Designing a nanobody against a bacterial ABM domain

A tryptophan in a helical stretch, with methionines and alanines nearby, marks the binding site on this target, a bacterial ABM domain-containing protein. Every structure here is computed, and every gain, loss or tie is an estimate rather than a measurement.

Target: MQISHDSGLCTVIVTVDGAPEHLAEAAEHASQGLRRFAGFPGFVAGATHRSADGARLVQYLQWRSEADHQACMADPSWAADPSSQRFMAQMQAGEIAVDVRVYTVAAQAEGE

Starting nanobody: EVQLVESGGGLVQAGGSLRLSCVASGITLGDGNLAWYRQPPGNERDWVATISGDETEYADSVKGRFTVSRDNAKNTLYLQMNSLEPEDTATYYCWDWQHLIWGQGTLVTVSS

Predicted structure:
Amino acid sequence: MQISHDSGLCTVIVTVDGAPEHLAEAAEHASQGLRRFAGFPGFVAGATHRSADGARLVQYLQWRSEADHQACMADPSWAADPSSQRFMAQMQAGEIAVDVRVYTVAAQAEGE
Amino acid sequence: EVQLVESGGGLVQAGGSLRLSCVASGITLGDGNLAWYRQPPGNERDWVATISGDETEYADSVKGRFTVSRDNAKNTLYLQMNSLEPEDTATYYCWDWQHLIWGQGTLVTVSS
């Protein structure tokens, strides 16, 4: 996975906040979701990160375009996916709070 | 603030009709993948209907009685419920797959 100012890639970041015990389950669902994303047209790369304090997950996704990300999320198969259903249930129960946003690279640097 | 707010629930006699609304603020629903779910008292949340673009899909238990639609000018998702049965009694929730957000729910009670 590479970060580039001029790549033209669409960056999507999902932030999940919650108590560590709830985030352990959410991390499993995010991992399965990541594997499903990899099966859709336009997915480039992604990774799920855990905060050091255990209270946050961050899923960083790269898509060839925002339209490709939108088409992925529009697929009707998500409603029948058991892992997605559990993730939705955790949100409803207040166990996790989720934020999803689209980003562009504002600045970058590389190490030598 | 990003929210989905449902309305239109209430008490209705069997055979009656209700129209539920889900108004989005802070996001645009557009042609995205949107769904209605319901949670009967003492039970888990069940999928009811999905609309994505112009395509709709329904749970077998509601086919022919319920219609999902959207009005992009009002940023609103609708569920028209006809020929209501006591088994339709539940709290109804809207869900946005693109933004991963639940609505607050609206209670529908169908009396015999």

Numbering is sequential along each chain, not an antibody scheme. Substitutions are always in the binder, and each design is built from and compared with the template, the best design so far.

Problem: Binder N33 hydrogen-bonds to the backbone of target M73 and D75. In CDR3, W95 touches target M88 and M91, W97 target W78, A79, S84 and M88, and L100 target V98 and V100. Does N33Y+W95F+W97Y+L100Q reduce predicted binding?

Solution: Yes, greatly. No reliable complex emerges, so no single substitution can be blamed.

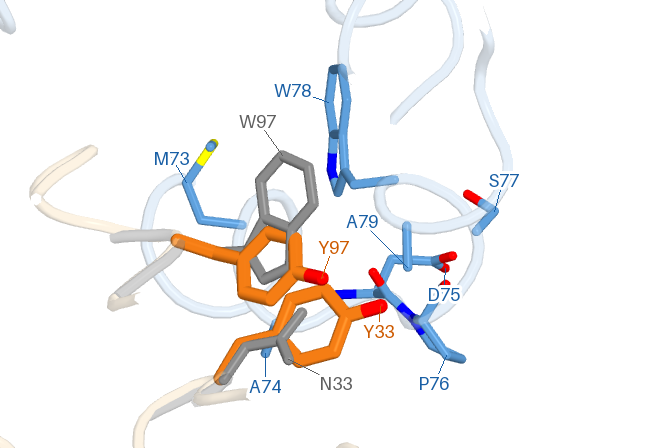
N33Y and W97Y overlaid on the template's pose near target M73, A74 and W78, with old side chains gray, new ones orange and target residues blue. These views use one predicted model apiece and draw its polar contacts as dashes; a bond that most other predictions lack is treated as absent in the text.

Problem: Binder W97 and L100 cover largely nonpolar surface, while I101 grazes target M91. Does W97Y+L100M+I101W send predicted binding up, down or flat?

Solution: Far down. The placement is too uncertain to show why.

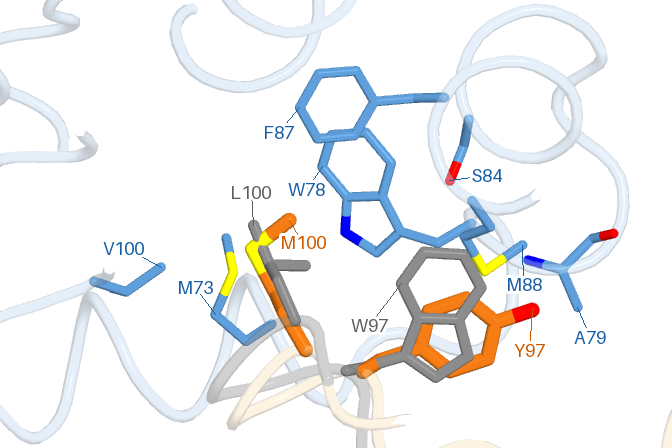
W97Y and L100M with target W78, M88 and V100.

Problem: Binder S52, in CDR2, hydrogen-bonds to the backbone of target A74, which N33 also touches. With N33I+S52E+L100N, would modelled binding stay the same?

Solution: No, it would fall sharply, with no dependable pose. Polar asparagine may suit the target's valines poorly.

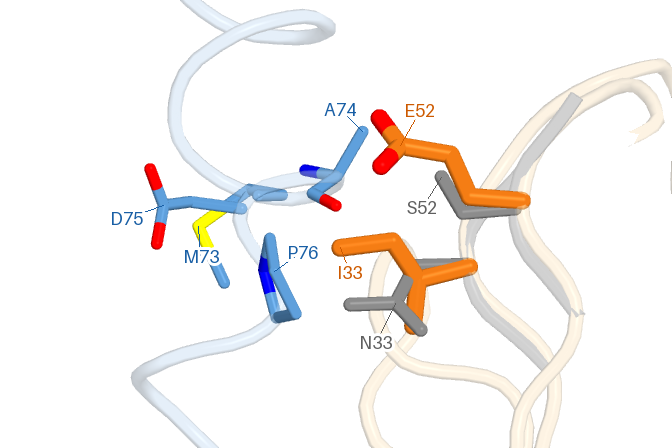
N33I and S52E overlaid on the template's pose beside target M73, A74 and D75.

Problem: Binder Q98 only brushes target Q70, M73 and V100. Would S52L+W97N+Q98I+I101L, which also replaces the serine at target A74 and the tryptophan at W78, strengthen the predicted grip?

Solution: No, it weakens it. Binder I98 settles against target Q70 and M73, and N97 bonds to the M73 backbone, but L52 merely touches A74. Losing the serine's bond and the tryptophan's broad contact probably outweighs the gains.

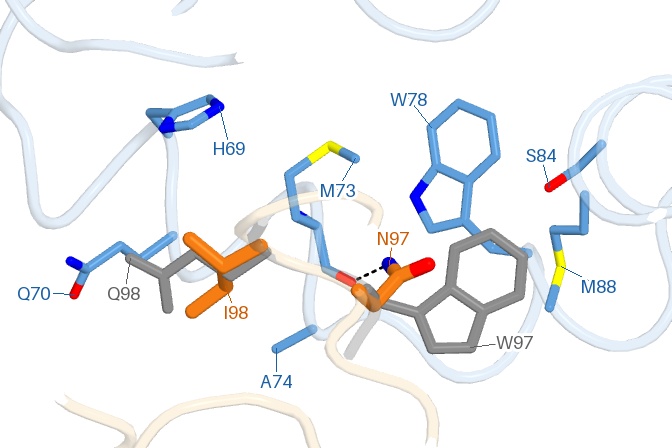
W97N and Q98I with target Q70, M73 and W78.

Problem: Binder L34, in CDR1, has no steady contact, unlike W97 by target W78 and L100 by the valines. Judge L34V+W97F+Q98L+L100M: does computed binding drop?

Solution: No, it holds about steady. Binder F97 keeps target W78, A79 and M88, L98 meets Q70 and M73, and M100 keeps V100. In the binder's framework, Y37 gains target Q85 and a bond to the A79 backbone, and W47 reaches A79. These gains may offset lost contact with target S84 and V98. The template stays.

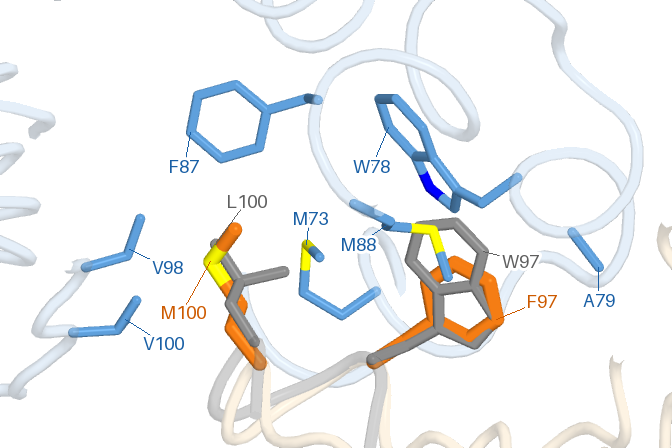
W97F and L100M with target W78, M88 and V100.

Problem: Binder H99 skims target V100 beside L100, while N33 and S52 bond to the target's backbone. What does N33D+S52P+H99R+L100I do to predicted affinity?

Solution: It lowers it greatly, leaving no trustworthy pose. One possible cost is that aspartate and proline side chains cannot ordinarily donate hydrogen bonds to backbone carbonyls.

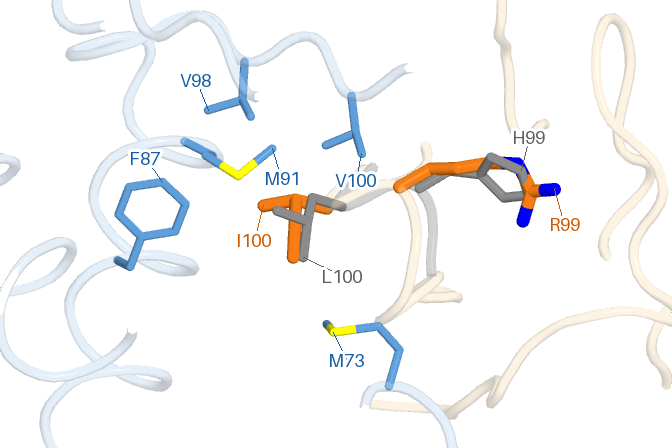
L100I and H99R overlaid on the template's pose near target F87, V98 and V100.

Problem: Binder N33 and S52 both meet target A74, and L100 rests on the valines. Does N33Q+S52Y+L100P reduce modelled binding?

Solution: Yes, severely, and the docking is unresolved. Tyrosine may crowd the serine's place, or proline may distort CDR3.

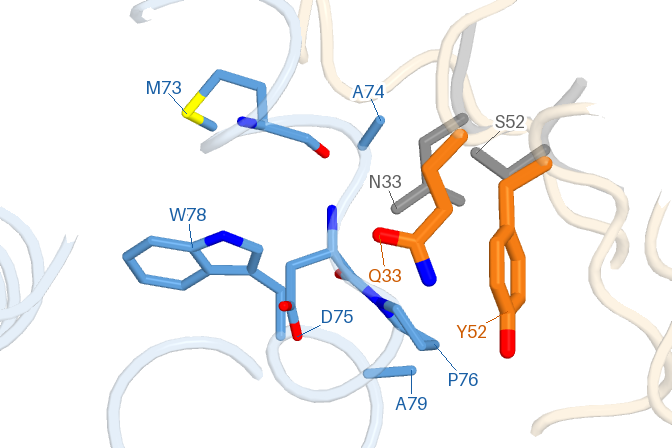
N33Q and S52Y overlaid on the template's pose by target A74, D75 and P76.

Problem: N33A+S52T+W97R+L100V alters the binder's contacts with target A74, W78 and V100. Is predicted binding up, down or flat?

Solution: Steeply down, with no credible complex. Arginine plausibly brings an unwelcome charge to a nonpolar patch.

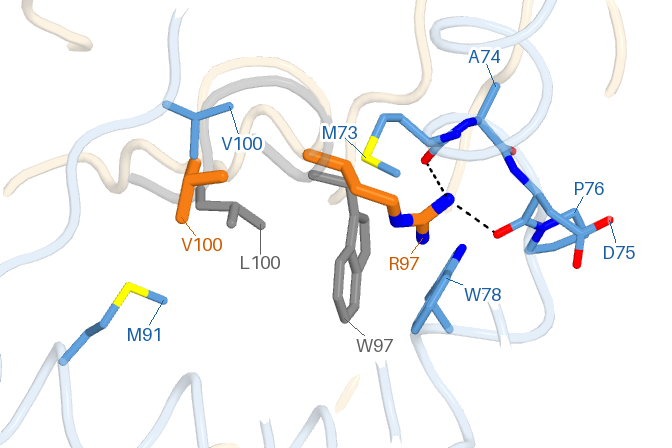
W97R and L100V with target M73, W78 and V100.

Problem: N33I+S52W+W97V+H99I replaces the binder's polar pair at target A74, its ring at W78 and its light touch on V100. Would computed binding remain the same?

Solution: No, it would decrease greatly. No pose is convincing, though exchanging small for bulky at 52 and the reverse at 97 could spoil the fit.

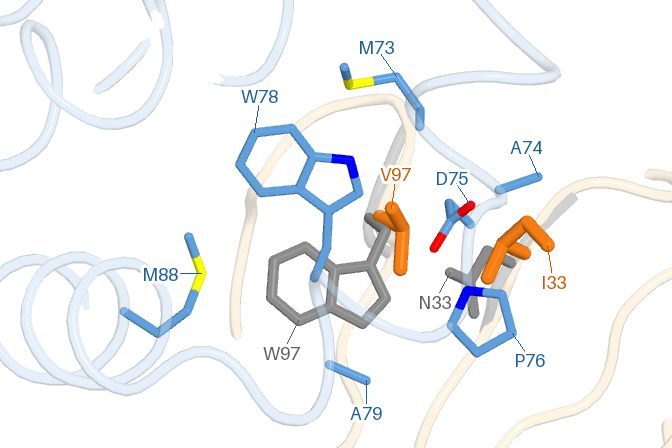
N33I and W97V with target A74, W78 and M88.

Problem: Binder E57, in CDR2, hardly reaches target P76. Would N33D+E57V+L100D, which also changes the contacts at target D75 and V100, strengthen the predicted grip?

Solution: No, it becomes far weaker, with no settled pose. Negative charges near a target aspartate and against valines are likely liabilities.

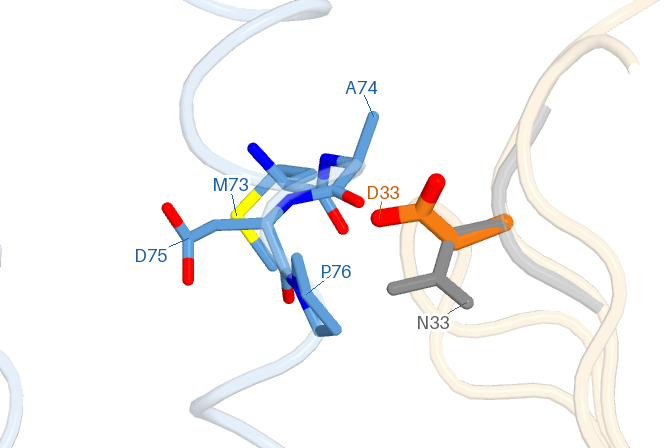
N33D overlaid on the template's pose beside target M73, A74 and D75.

Problem: W97P+Q98N+L100Y+I101Q rewrites the CDR3 stretch facing target W78, M73, V100 and M91. Does modelled binding drop?

Solution: Yes, a long way, and no firm placement is found. Proline removes an aromatic surface and may also reshape the loop.

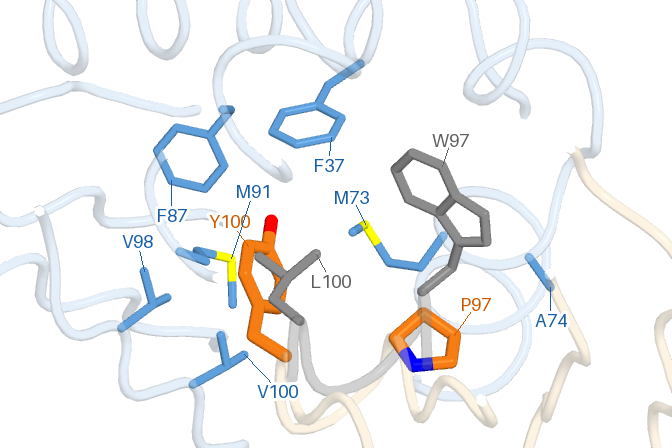
L100Y and W97P with target M73, F87 and V100.

Problem: Binder T56, in CDR2, makes no lasting contact, Q98 brushes target Q70 and M73, and L100 touches V98 and V100. What does T56K+Q98L+L100M do to predicted affinity?

Solution: It raises it, and this design becomes the template. Binder L98 lies against target Q70 and M73, M100 reaches F87 and V100, and K56 stays clear. Better nonpolar packing is a plausible cause, although the same CDR3 pair only tied when combined with L34V+W97F.

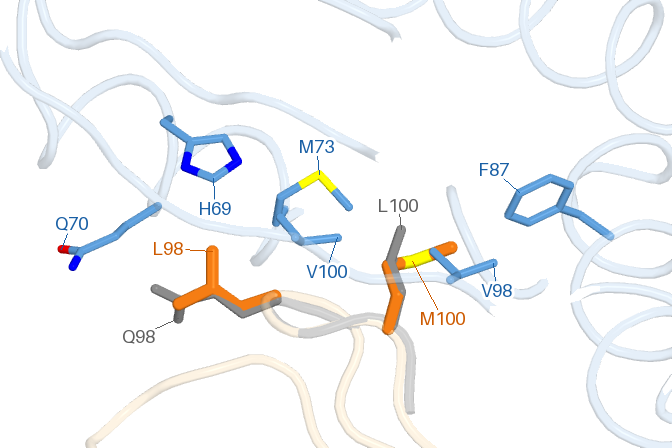
L100M and Q98L with target Q70, M73, F87 and V100.

Problem: In this template, binder N33 and S52 still bond to the target's backbone, and I101 grazes target M91. Does N33V+S52A+I101V reduce computed binding?

Solution: Yes, it does. Binder V33 touches target M73 and A74, A52 touches A74, and V101 has no steady partner. These contacts, even with W47 gaining target A79 and M100 gaining V98, apparently cannot repay the lost hydrogen bonds.

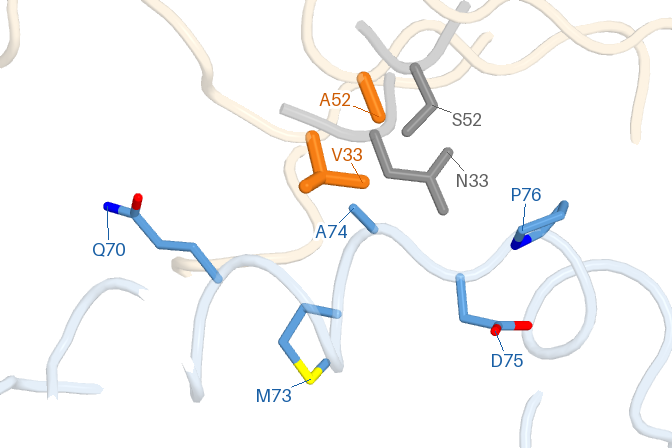
N33V and S52A with target M73, A74 and D75.

Problem: Binder S52 holds target A74, W97 covers W78, H99 skims V100, and E57 has no stable contact. With S52R+E57P+W97F+H99M, is predicted binding up, down or flat?

Solution: Far down, without a reliable pose. W97F was tolerated earlier, so suspicion leans toward the other substitutions.

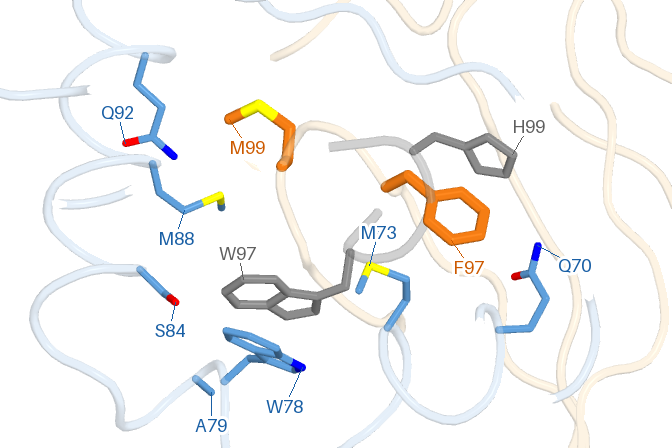
W97F and H99M with target W78, A79 and M88.

Problem: N33G+S52H+I101F changes the binder's backbone-bonding pair at target A74 and its slight contact with M91. Would modelled binding stay the same?

Solution: No, it would decrease. Binder G33 scarcely meets target M73 and A74, H52 touches A74 without bonding, and F101 still only grazes M91. The hydrogen bonds seem to be lost with little in return.

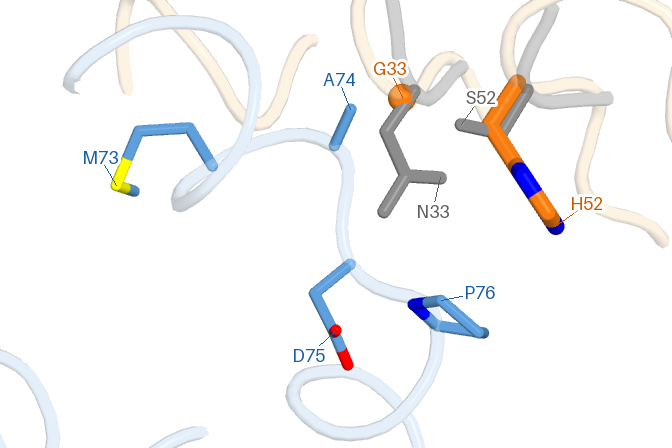
N33G and S52H with target M73, A74 and D75.

Problem: Binder L34 and, in CDR2, T50 lack steady contacts, while N33 bonds to target M73 and D75 and W97 covers W78. Would N33L+L34V+T50L+W97F strengthen the predicted grip?

Solution: Yes, and this becomes the template. Binder L33 trades hydrogen bonds for packing against target A74, P76 and W78, L50 reaches P76 and A79, and F97 keeps W78, A79 and M88. Binder V34 stays clear, M100 loses target F87, and the Y37 and W47 contacts seen earlier with L34V+W97F return. The leucines probably help by extending nonpolar coverage around target P76, though neither is tested alone.

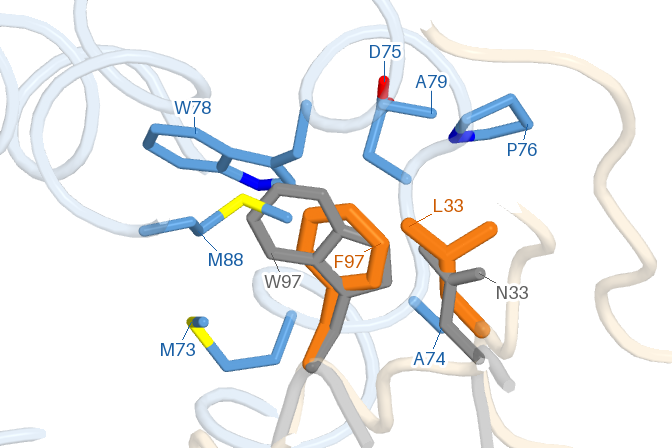
W97F and N33L with target A74, P76, W78 and M88.

Problem: Binder G32, in CDR1, brushes target A74, L50 sits against P76 and A79, and H99 skims V100. Judge G32H+L50F+H99W: does computed binding drop?

Solution: Yes, greatly. Binder H32 touches target A74, F50 keeps P76 and A79, W99 meets V100 and V102, and M100 regains F87. However, binder Y37 loses target Q85, W47 loses A79, and the bond to Q92 passes from R45 to Q39. The larger rings may shift the framework, but these contacts do not fully explain so large a fall.

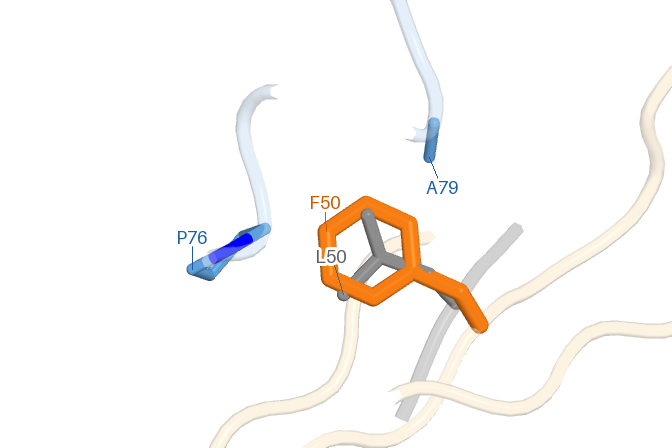
L50F with target P76 and A79.

Problem: Binder G32 and L33 lie by target A74, while E55 touches P76 and E57 just reaches it. What does G32Y+L33Y+E55Q+E57I do to predicted affinity?

Solution: It lowers it sharply, and the nanobody docks differently. Binder Y32 bonds to target V98 and D99, Y33 to H69, and Q55 to the V102 backbone, with I57 alongside. The tyrosines may be too large for the former arrangement.

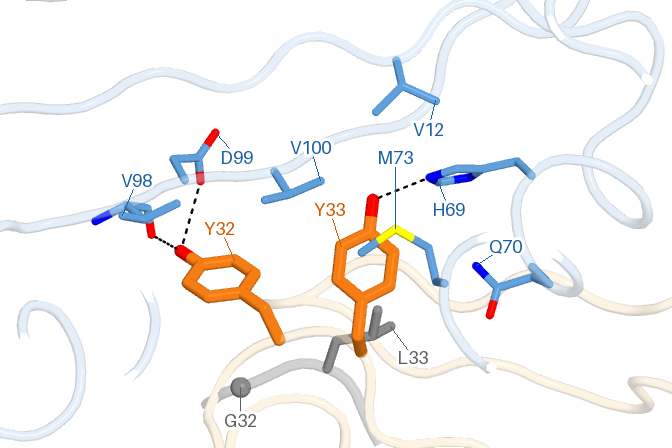
L33Y and G32Y near target H69, M73, V98 and D99, with the template overlaid on the new pose.

The best design carries T56K+Q98L+L100M and N33L+L34V+T50L+W97F. Its interface is modelled with confidence, and it is predicted to bind far better than the start.

Final nanobody: EVQLVESGGGLVQAGGSLRLSCVASGITLGDGLVAWYRQPPGNERDWVALISGDEKEYADSVKGRFTVSRDNAKNTLYLQMNSLEPEDTATYYCWDFLHMIWGQGTLVTVSS

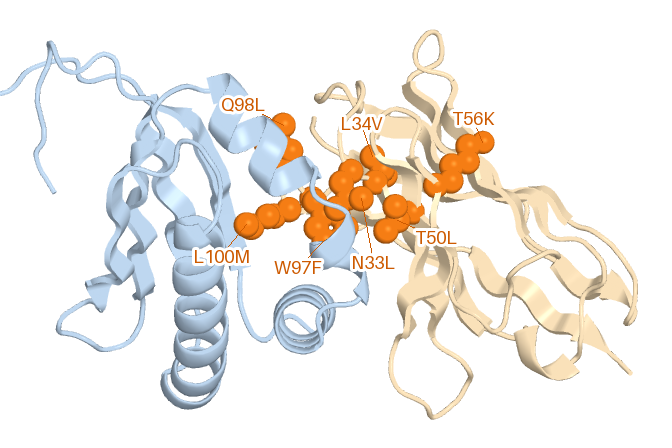
The final complex, with the target pale blue, the binder pale orange and side chains that differ from the start as orange spheres.

The predictions favor broad nonpolar coverage of this target's helices, secured by hydrogen bonds. On the binder, that means leucines at 33 and 50 around target P76, an aromatic ring at 97 against W78 and M88, leucine at 98 against Q70 and M73, and methionine at 100 against V100. Binder W95 and W102 cover target M88, while Y37, W47 and R45 engage A79 and Q92.

They also favor keeping binder S52 bonded to the backbone of target A74, since every design replacing it fares worse, although always alongside other substitutions. With the same caution, avoid charge or proline at binder 97 and 100, and large rings at 32, 33 and 50.